The target was a DUF1508 domain-containing protein from Dermacoccaceae.

Target sequence: MSTTTPDTAAHTRDEVCAFLKVRFSGERRFVFVTPSYGTTRLKFHAAMIPTRARAIAAAEAQLEHASEYGIEAVAVMQGGRRVFHRLAATAKEAAR

Starting minibinder sequence: PSVEELVKRFFDFLDRNKEDSEEVKILAEELVGFPKSEIKKAVLKRLKELLDVSAEILEERADEYLDYIYRVAERNRRRRQQ

This is the structural model for those sequences.
């Protein structure tokens, strides 16, 4: 039943690709991670990650280095929705 | 410098969250001095190096970069003429 129409594929491109965001300590807003592992506030410059699973894996990799990078939280966006959100382990440990 | 070199520098500044820098404004003004098709070709070339997505998505992204470049250049030109 499913068909591969160009218009349908075009409408779901952003909804299929995921975006990785990080929030640095002391900052109010998240920023996007770029393909060259920089950061940007510009969505069109953000890395486009093919699947949610790969974006979550990338987010978890960022969390492993959170204290080194000064990262307080990570998030994954897909289809205009936040589909993953975690606080850095160091933030949780400081609460203990 | 070539249009490709200017685009690479432009991307490098955006990567470092420096979109508001004087360097980005100057680069945008230099870039719009080239034919639009040459700027777009250079942007597409850089995007193909960085992204693993369809040609259709690359084209849309390239148009967004062009729009941004022209807006920055126009805003900087107006600022300098005040």
């Amino acid at each position: 039943m499913s068909t591969t129409t160009p218009d349908t594929a075009a409408h779901t491109r952003d909804e299929v690709c995921a975006f990785l965001k990080v929030r640095f300590s002391g900052e109010r807003r998240f920023v996007f991670v770029t393909p060259s592992y920089g950061t940007t506030r510009l969505k069109f410059h953000a890395a486009m990650i093919p699947t949610r699973a790969r974006a979550i894996a990338a987010a978890e990799a960022q969390l492993e280095h959170a204290s080194e990078y000064g990262i307080e939280a990570v998030a994954v966006m897909q289809g205009g929705r936040r589909v993953f959100h975690r606080l850095a382990a160091t933030a949780k440990e400081a609460a203990r | 410098p070539s249009v490709e070199e200017l685009v690479k520098r432009f991307f490098d500044f955006l990567d470092r969250n420096k979109e508001d820098s004087e360097e980005v404004k100057i680069l945008a003004e230099e870039l719009v001095g080239f034919p639009k098709s040459e700027i777009k070709k250079a942007v597409l070339k850089r995007l193909k190096e960085l992204l693993d997505v369809s040609a259709e998505i690359l084209e849309e992204r390239a148009d967004e970069y062009l729009d941004y470049i022209y807006r920055v250049a126009e805003r900087n030109r107006r600022r300098r003429q005040q």

All structures and binding outcomes described here were computational predictions rather than measurements.

The first design mutated binder Arg61 to Tyr in helix 4, where the arginine had rested against target Phe44 and Met48. With tyrosine in place, the binder was predicted to fall far short of the starting design, which remained the current lead. No reliable binding pose emerged, so contacts could not explain the loss.

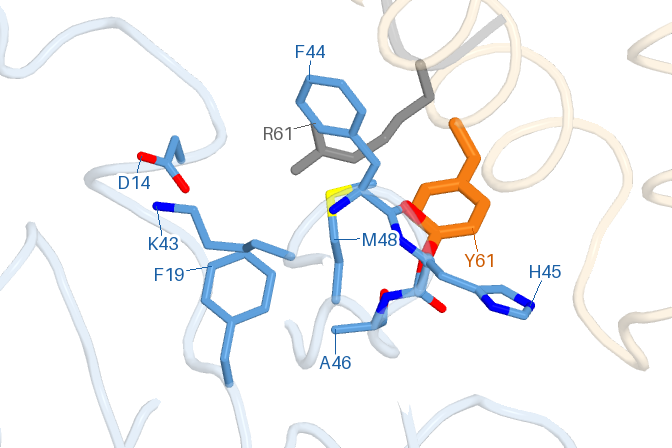
Arg61 to Tyr near target Phe44 and Met48, with the old side chain in gray, the new one in orange and target residues in blue. Each close-up shows one of several predicted models, with close polar atoms joined by dashes; the text counts only contacts that most of the models share.

The second design changed binder Phe11 to His, at a helix 1 position touching target His45. This variant was expected to bind more weakly than the current lead. The new histidine still met His45, suggesting that the larger, more hydrophobic phenyl ring made the better packing partner.

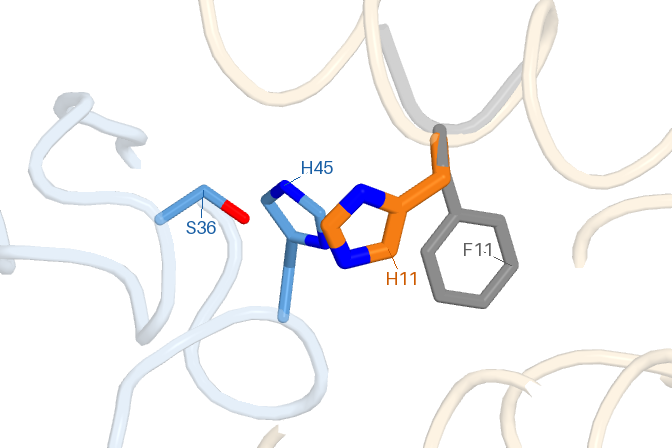
Phe11 to His, beside target Ser36 and His45.

Binder Arg61 to Ala removed most of the side chain that had lain against target Phe44 and Met48. Incorporating it sharply reduced predicted affinity. The binder could not be placed with confidence, although a methyl group would presumably offer little packing and none of arginine's hydrogen bonding.

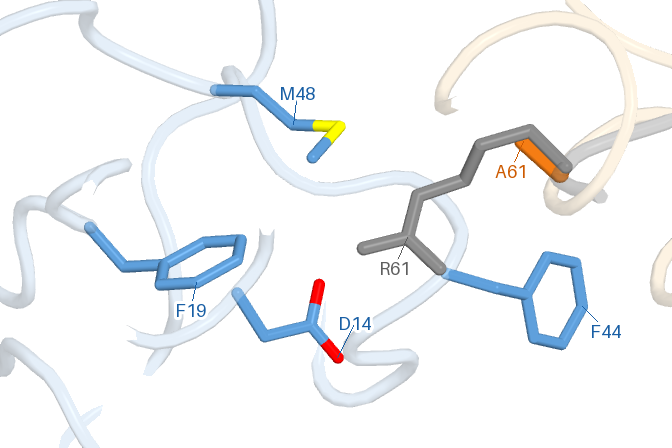
Arg61 to Ala, overlaid on the earlier pose near target Phe44 and Met48.

Binder Arg61 to Phe presented a purely hydrophobic ring to the same target residues, Phe44 and Met48. According to the model, this likely diminished binding greatly. The pose was again uncertain, but the result suggested that nonpolar neighbors alone did not make this a suitable site for an aromatic ring.

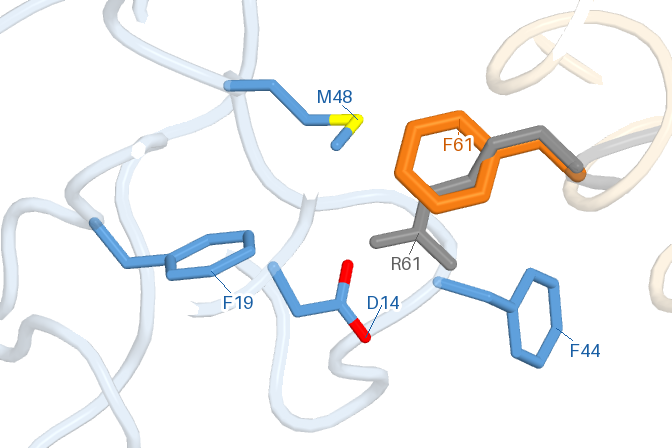
Arg61 to Phe, overlaid on the earlier pose near target Phe19, Phe44 and Met48.

The next design mutated binder Leu51 to Asn, in a loop where leucine had touched target Pro35. With this mutation, the binder was predicted to grip the target better, and it became the current lead. Asn51 lay against target Met48 and hydrogen-bonded to its backbone, a bond that a leucine side chain cannot make. Binder Asp52 also gained a salt bridge with target Arg54, and binder Ile57 reached target Cys17. These additions apparently outweighed the loss of a backbone hydrogen bond between binder Asn17 and target Thr39, and the approach of binder Arg61 to the similarly charged target Arg13.

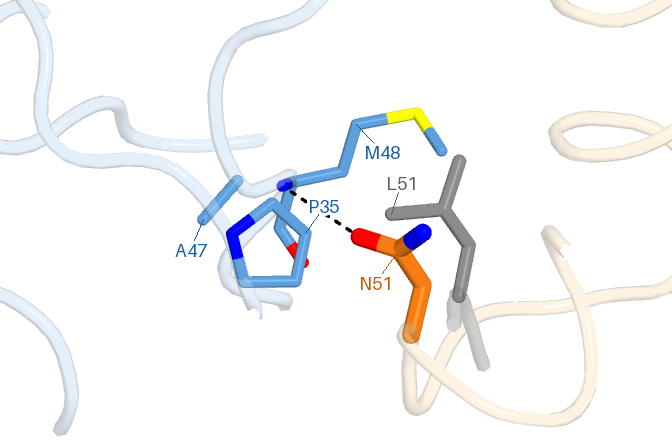
Leu51 to Asn, with target Pro35, Ala47 and Met48.

On this background, binder Leu14 to Phe enlarged a helix 1 residue that contacted target Leu42 and His45. The variant was expected to bind far more weakly than the current lead. The ring kept those partners and added target Phe44, while binder Asp15 gained a hydrogen bond to target Ser36. However, the Asp15 backbone lost its bonds to target Thr39 and His45, and binder Asn17 lost its bond to Thr39. The added bulk may have pushed this polar network out of alignment.

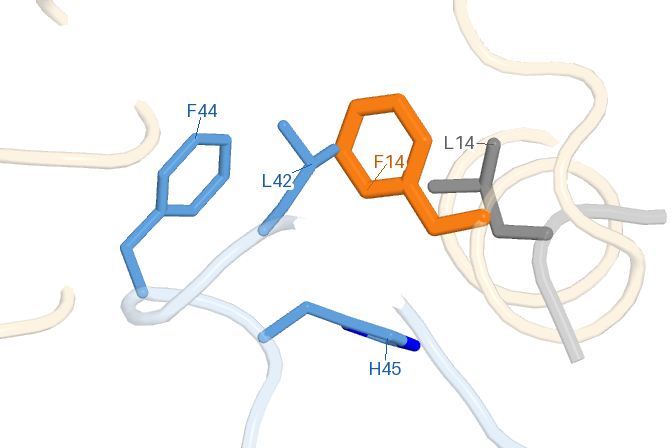
Leu14 to Phe, among target Leu42, Phe44 and His45.

Binder Arg61 to Ser came next. In the current lead, the arginine touched target Phe44 and Met48, hydrogen-bonded to the backbone of target Phe44 and Ala46, and sat close to target Arg13. Incorporating serine raised predicted affinity, and this design, carrying Asn51 and Ser61, became the current lead. Ser61 retained only the Met48 contact. Elsewhere, binder Glu60 settled against target Thr12, and binder Asp15 lost its backbone bond to target Thr39. A small polar residue plausibly relieved repulsion from Arg13. Alanine, phenylalanine and tyrosine had also removed the charge, but they were tested before Asn51 was present, so the difference could reflect either serine's chemistry or the changed background.

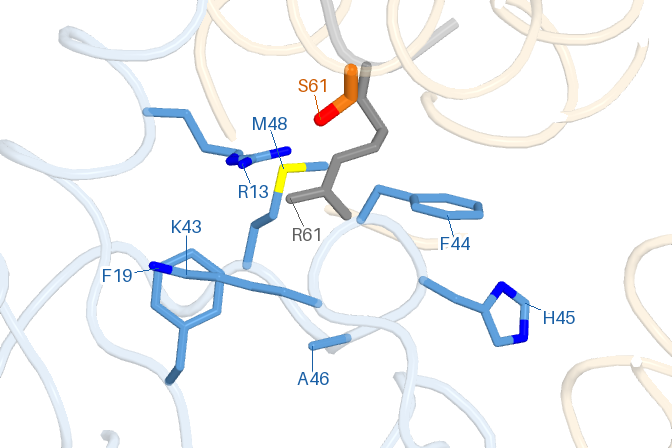
Arg61 to Ser, near target Arg13, Phe44, Ala46 and Met48.

Binder Ile57 to Glu introduced a charge where helix 4 had nestled against target Thr12, Arg13, Val16 and Cys17. The model indicated that binding likely fell far below that of the current lead. It gave no dependable pose, but burying a carboxylate beside valine and cysteine would probably be costly, even with an arginine nearby.

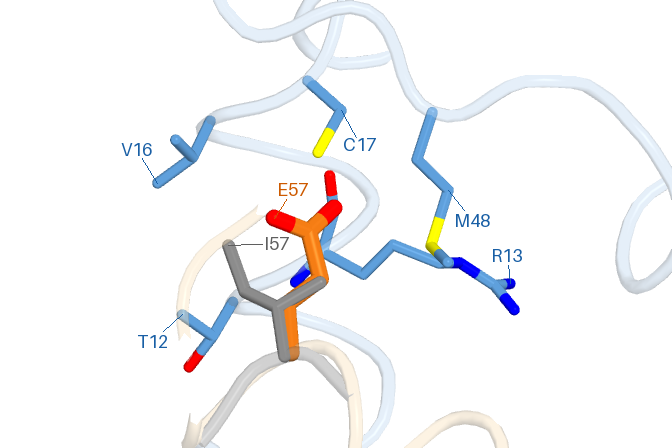
Ile57 to Glu, overlaid on the earlier pose beside target Thr12, Arg13, Val16 and Cys17.

Binder Ile57 to Tyr offered that same target patch a large aromatic side chain. With it, the binder was predicted to hold the target much less well, and its placement was unresolved. Together with the glutamate result, this suggested a preference for a compact, nonpolar residue.

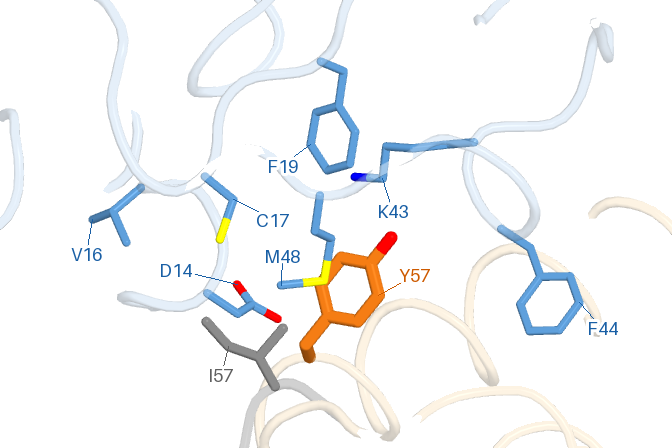
Ile57 to Tyr, with target Val16, Cys17, Phe19 and Met48.

Binder Glu64 to Ala shortened a helix 4 residue that formed a salt bridge with target Arg13 and leaned on target Phe44. With alanine in place, the binder greatly underperformed the current lead in the prediction. No trustworthy complex was obtained, though removal of the charge pair was a plausible cause.

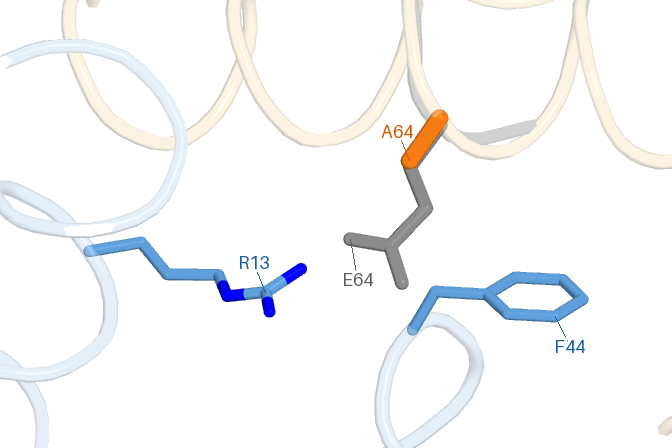
Glu64 to Ala, overlaid on the earlier pose beside target Arg13 and Phe44.

Binder Glu64 to Ile replaced the same partner of target Arg13 and Phe44 with a branched hydrocarbon. This variant was expected to show far weaker binding than the current lead, and it too lacked a well-defined pose. Hydrophobic bulk apparently could not substitute for the acidic group.

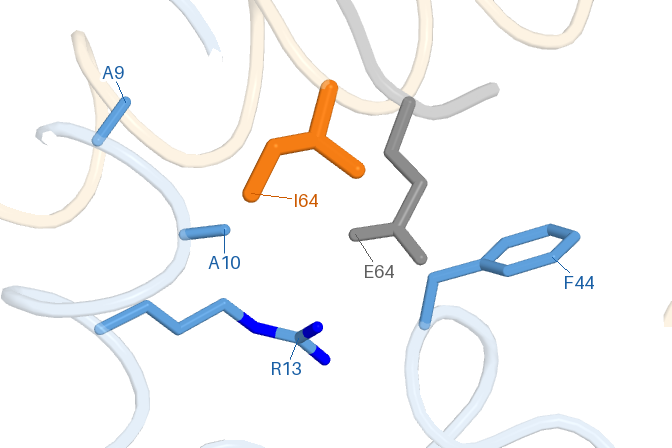
Glu64 to Ile, near target Ala10, Arg13 and Phe44.

Binder Leu14 to Ser put a small polar residue where leucine had met target Leu42 and His45. Incorporating it lowered computed affinity substantially. Ser14 kept only the His45 contact, while binder Phe11 lost its packing against that histidine and binder Asp15 lost its hydrogen bonds to it. Since phenylalanine had also disturbed neighboring contacts, leucine seemed to have the size and shape needed to seat this part of helix 1.

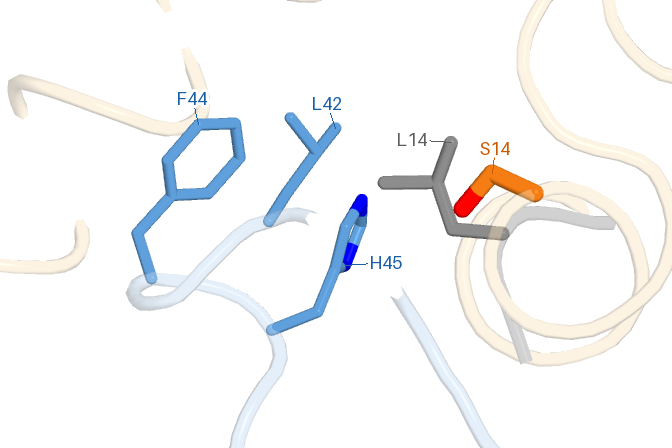
Leu14 to Ser, with target Leu42, Phe44 and His45.

Binder Glu60 to Ser altered a helix 4 residue that lay against target Thr12 and hydrogen-bonded both to its side chain and to the backbone of target Thr12 and Arg13. By the model's account, the mutation likely weakened binding. Ser60 made no persistent contact with the target, probably because it was too short to reach those groups.

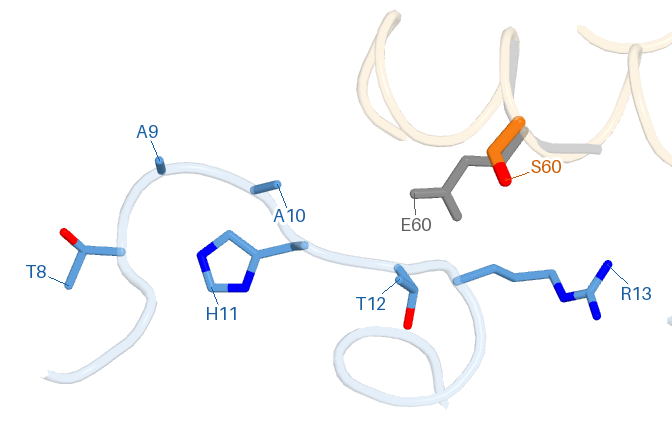
Glu60 to Ser, beside target His11, Thr12 and Arg13.

Binder Tyr68 to Leu exchanged a helix 4 ring that touched target Phe44 for an aliphatic side chain. With leucine, the binder's predicted grip was far poorer than that of the current lead. The binding geometry was uncertain, so a need for tyrosine's reach or aromatic surface remained an inference.

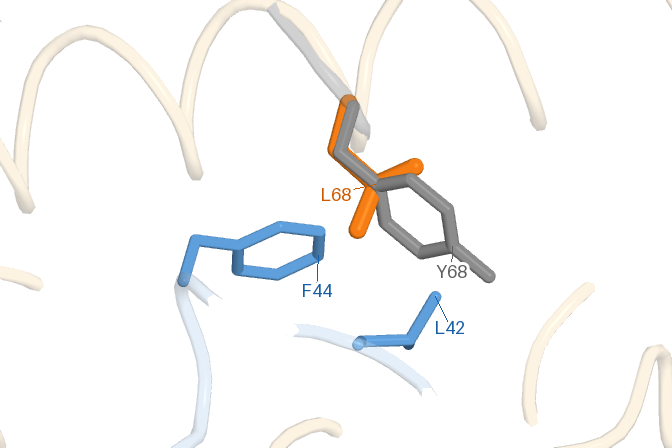
Tyr68 to Leu, overlaid on the earlier pose near target Leu42 and Phe44.

Binder Asp15 to Pro changed a helix 1 residue whose side chain hydrogen-bonded to target Thr34 and His45, and whose backbone also bonded to that histidine. With proline in place, the binder was predicted to trail the current lead by a wide margin. No convincing pose was found. Proline lacks both a carboxylate and a backbone amide hydrogen, so it may have removed polar contacts while also distorting the helix.

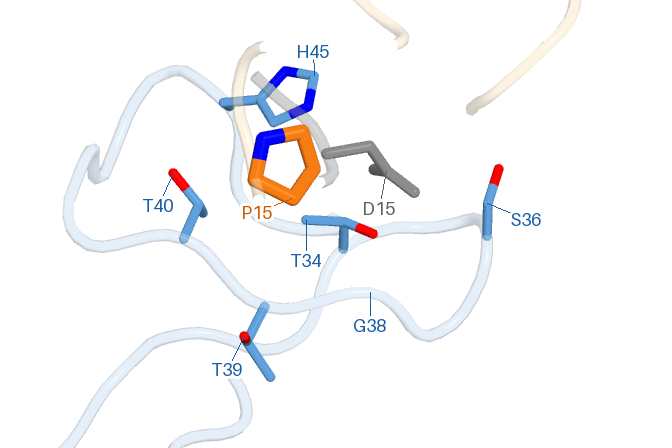
Asp15 to Pro, overlaid on the earlier pose among target Thr34, Ser36, Thr39 and His45.

Binder Leu50 to Ile shifted the branch point of a helix 3 side chain resting on target Pro35. The variant was expected to bind less strongly than the current lead. Ile50 still touched Pro35. Binder Asp15 and Asn17 gained backbone-to-backbone bonds with target Thr39, while the Asn17 side chain lost its bond to that backbone. These changes did not clearly explain the decline.

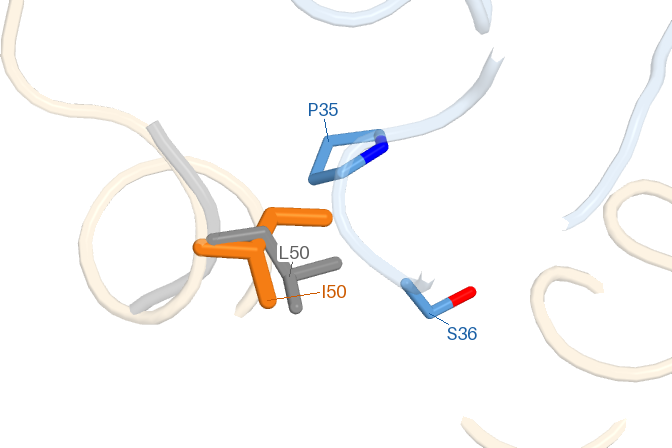
Leu50 to Ile, beside target Pro35 and Ser36.

Binder Asn17 to Gly removed a loop side chain that hydrogen-bonded to the backbone and side chain of target Thr39. Incorporating glycine left predicted affinity about unchanged, and the current lead was retained. Gly17 only grazed Thr39, suggesting that those bonds contributed little net benefit, perhaps because water could replace them.

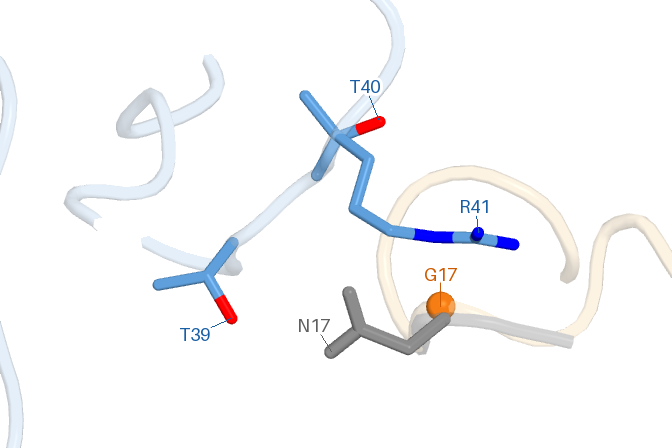
Asn17 to Gly, near target Thr39, Thr40 and Arg41.

The best design overall combined Leu51 to Asn with Arg61 to Ser. It had a confidently modelled interface and was predicted to bind far better than the starting design.

Final sequence: PSVEELVKRFFDFLDRNKEDSEEVKILAEELVGFPKSEIKKAVLKRLKELNDVSAEILEESADEYLDYIYRVAERNRRRRQQ

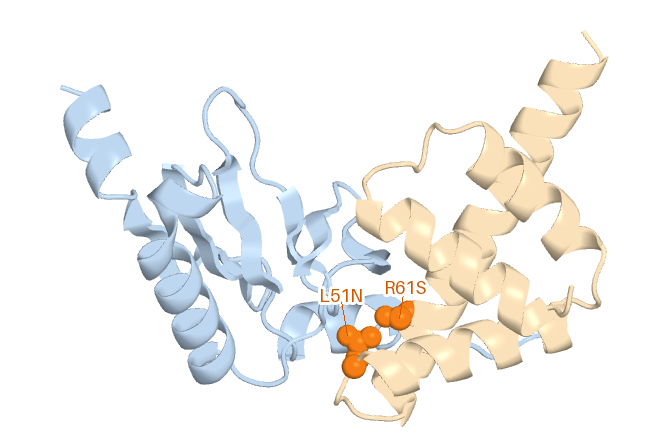
The final complex, with the target in pale blue, the binder in pale orange and the mutated side chains, Asn51 and Ser61, as orange spheres.

Taken together, the predictions favored closely fitted hydrophobic residues around target Leu42, Phe44 and His45, namely phenylalanine at binder position 11, leucine at 14 and tyrosine at 68. Binder Tyr65 also contacted this patch but was never varied. Compact aliphatic side chains suited the other packing sites, with binder Ile57 against target Val16 and Cys17, and binder Leu50 against target Pro35.

Among polar contacts, the predictions favored acidic binder residues: Asp15 facing target Thr34 and His45, Glu60 facing target Thr12, and Glu64 paired with target Arg13. They also favored a hydrogen-bonding amide at binder position 51, beside the backbone of target Met48, and in its presence a small, neutral, polar residue at 61. Binder position 17 tolerated losing its side chain. The predictions argued against enlarging or shrinking binder Leu14, placing a charge or a large ring at 57, removing the acidic side chains, and using alanine or an aromatic residue at 61, at least on the starting background.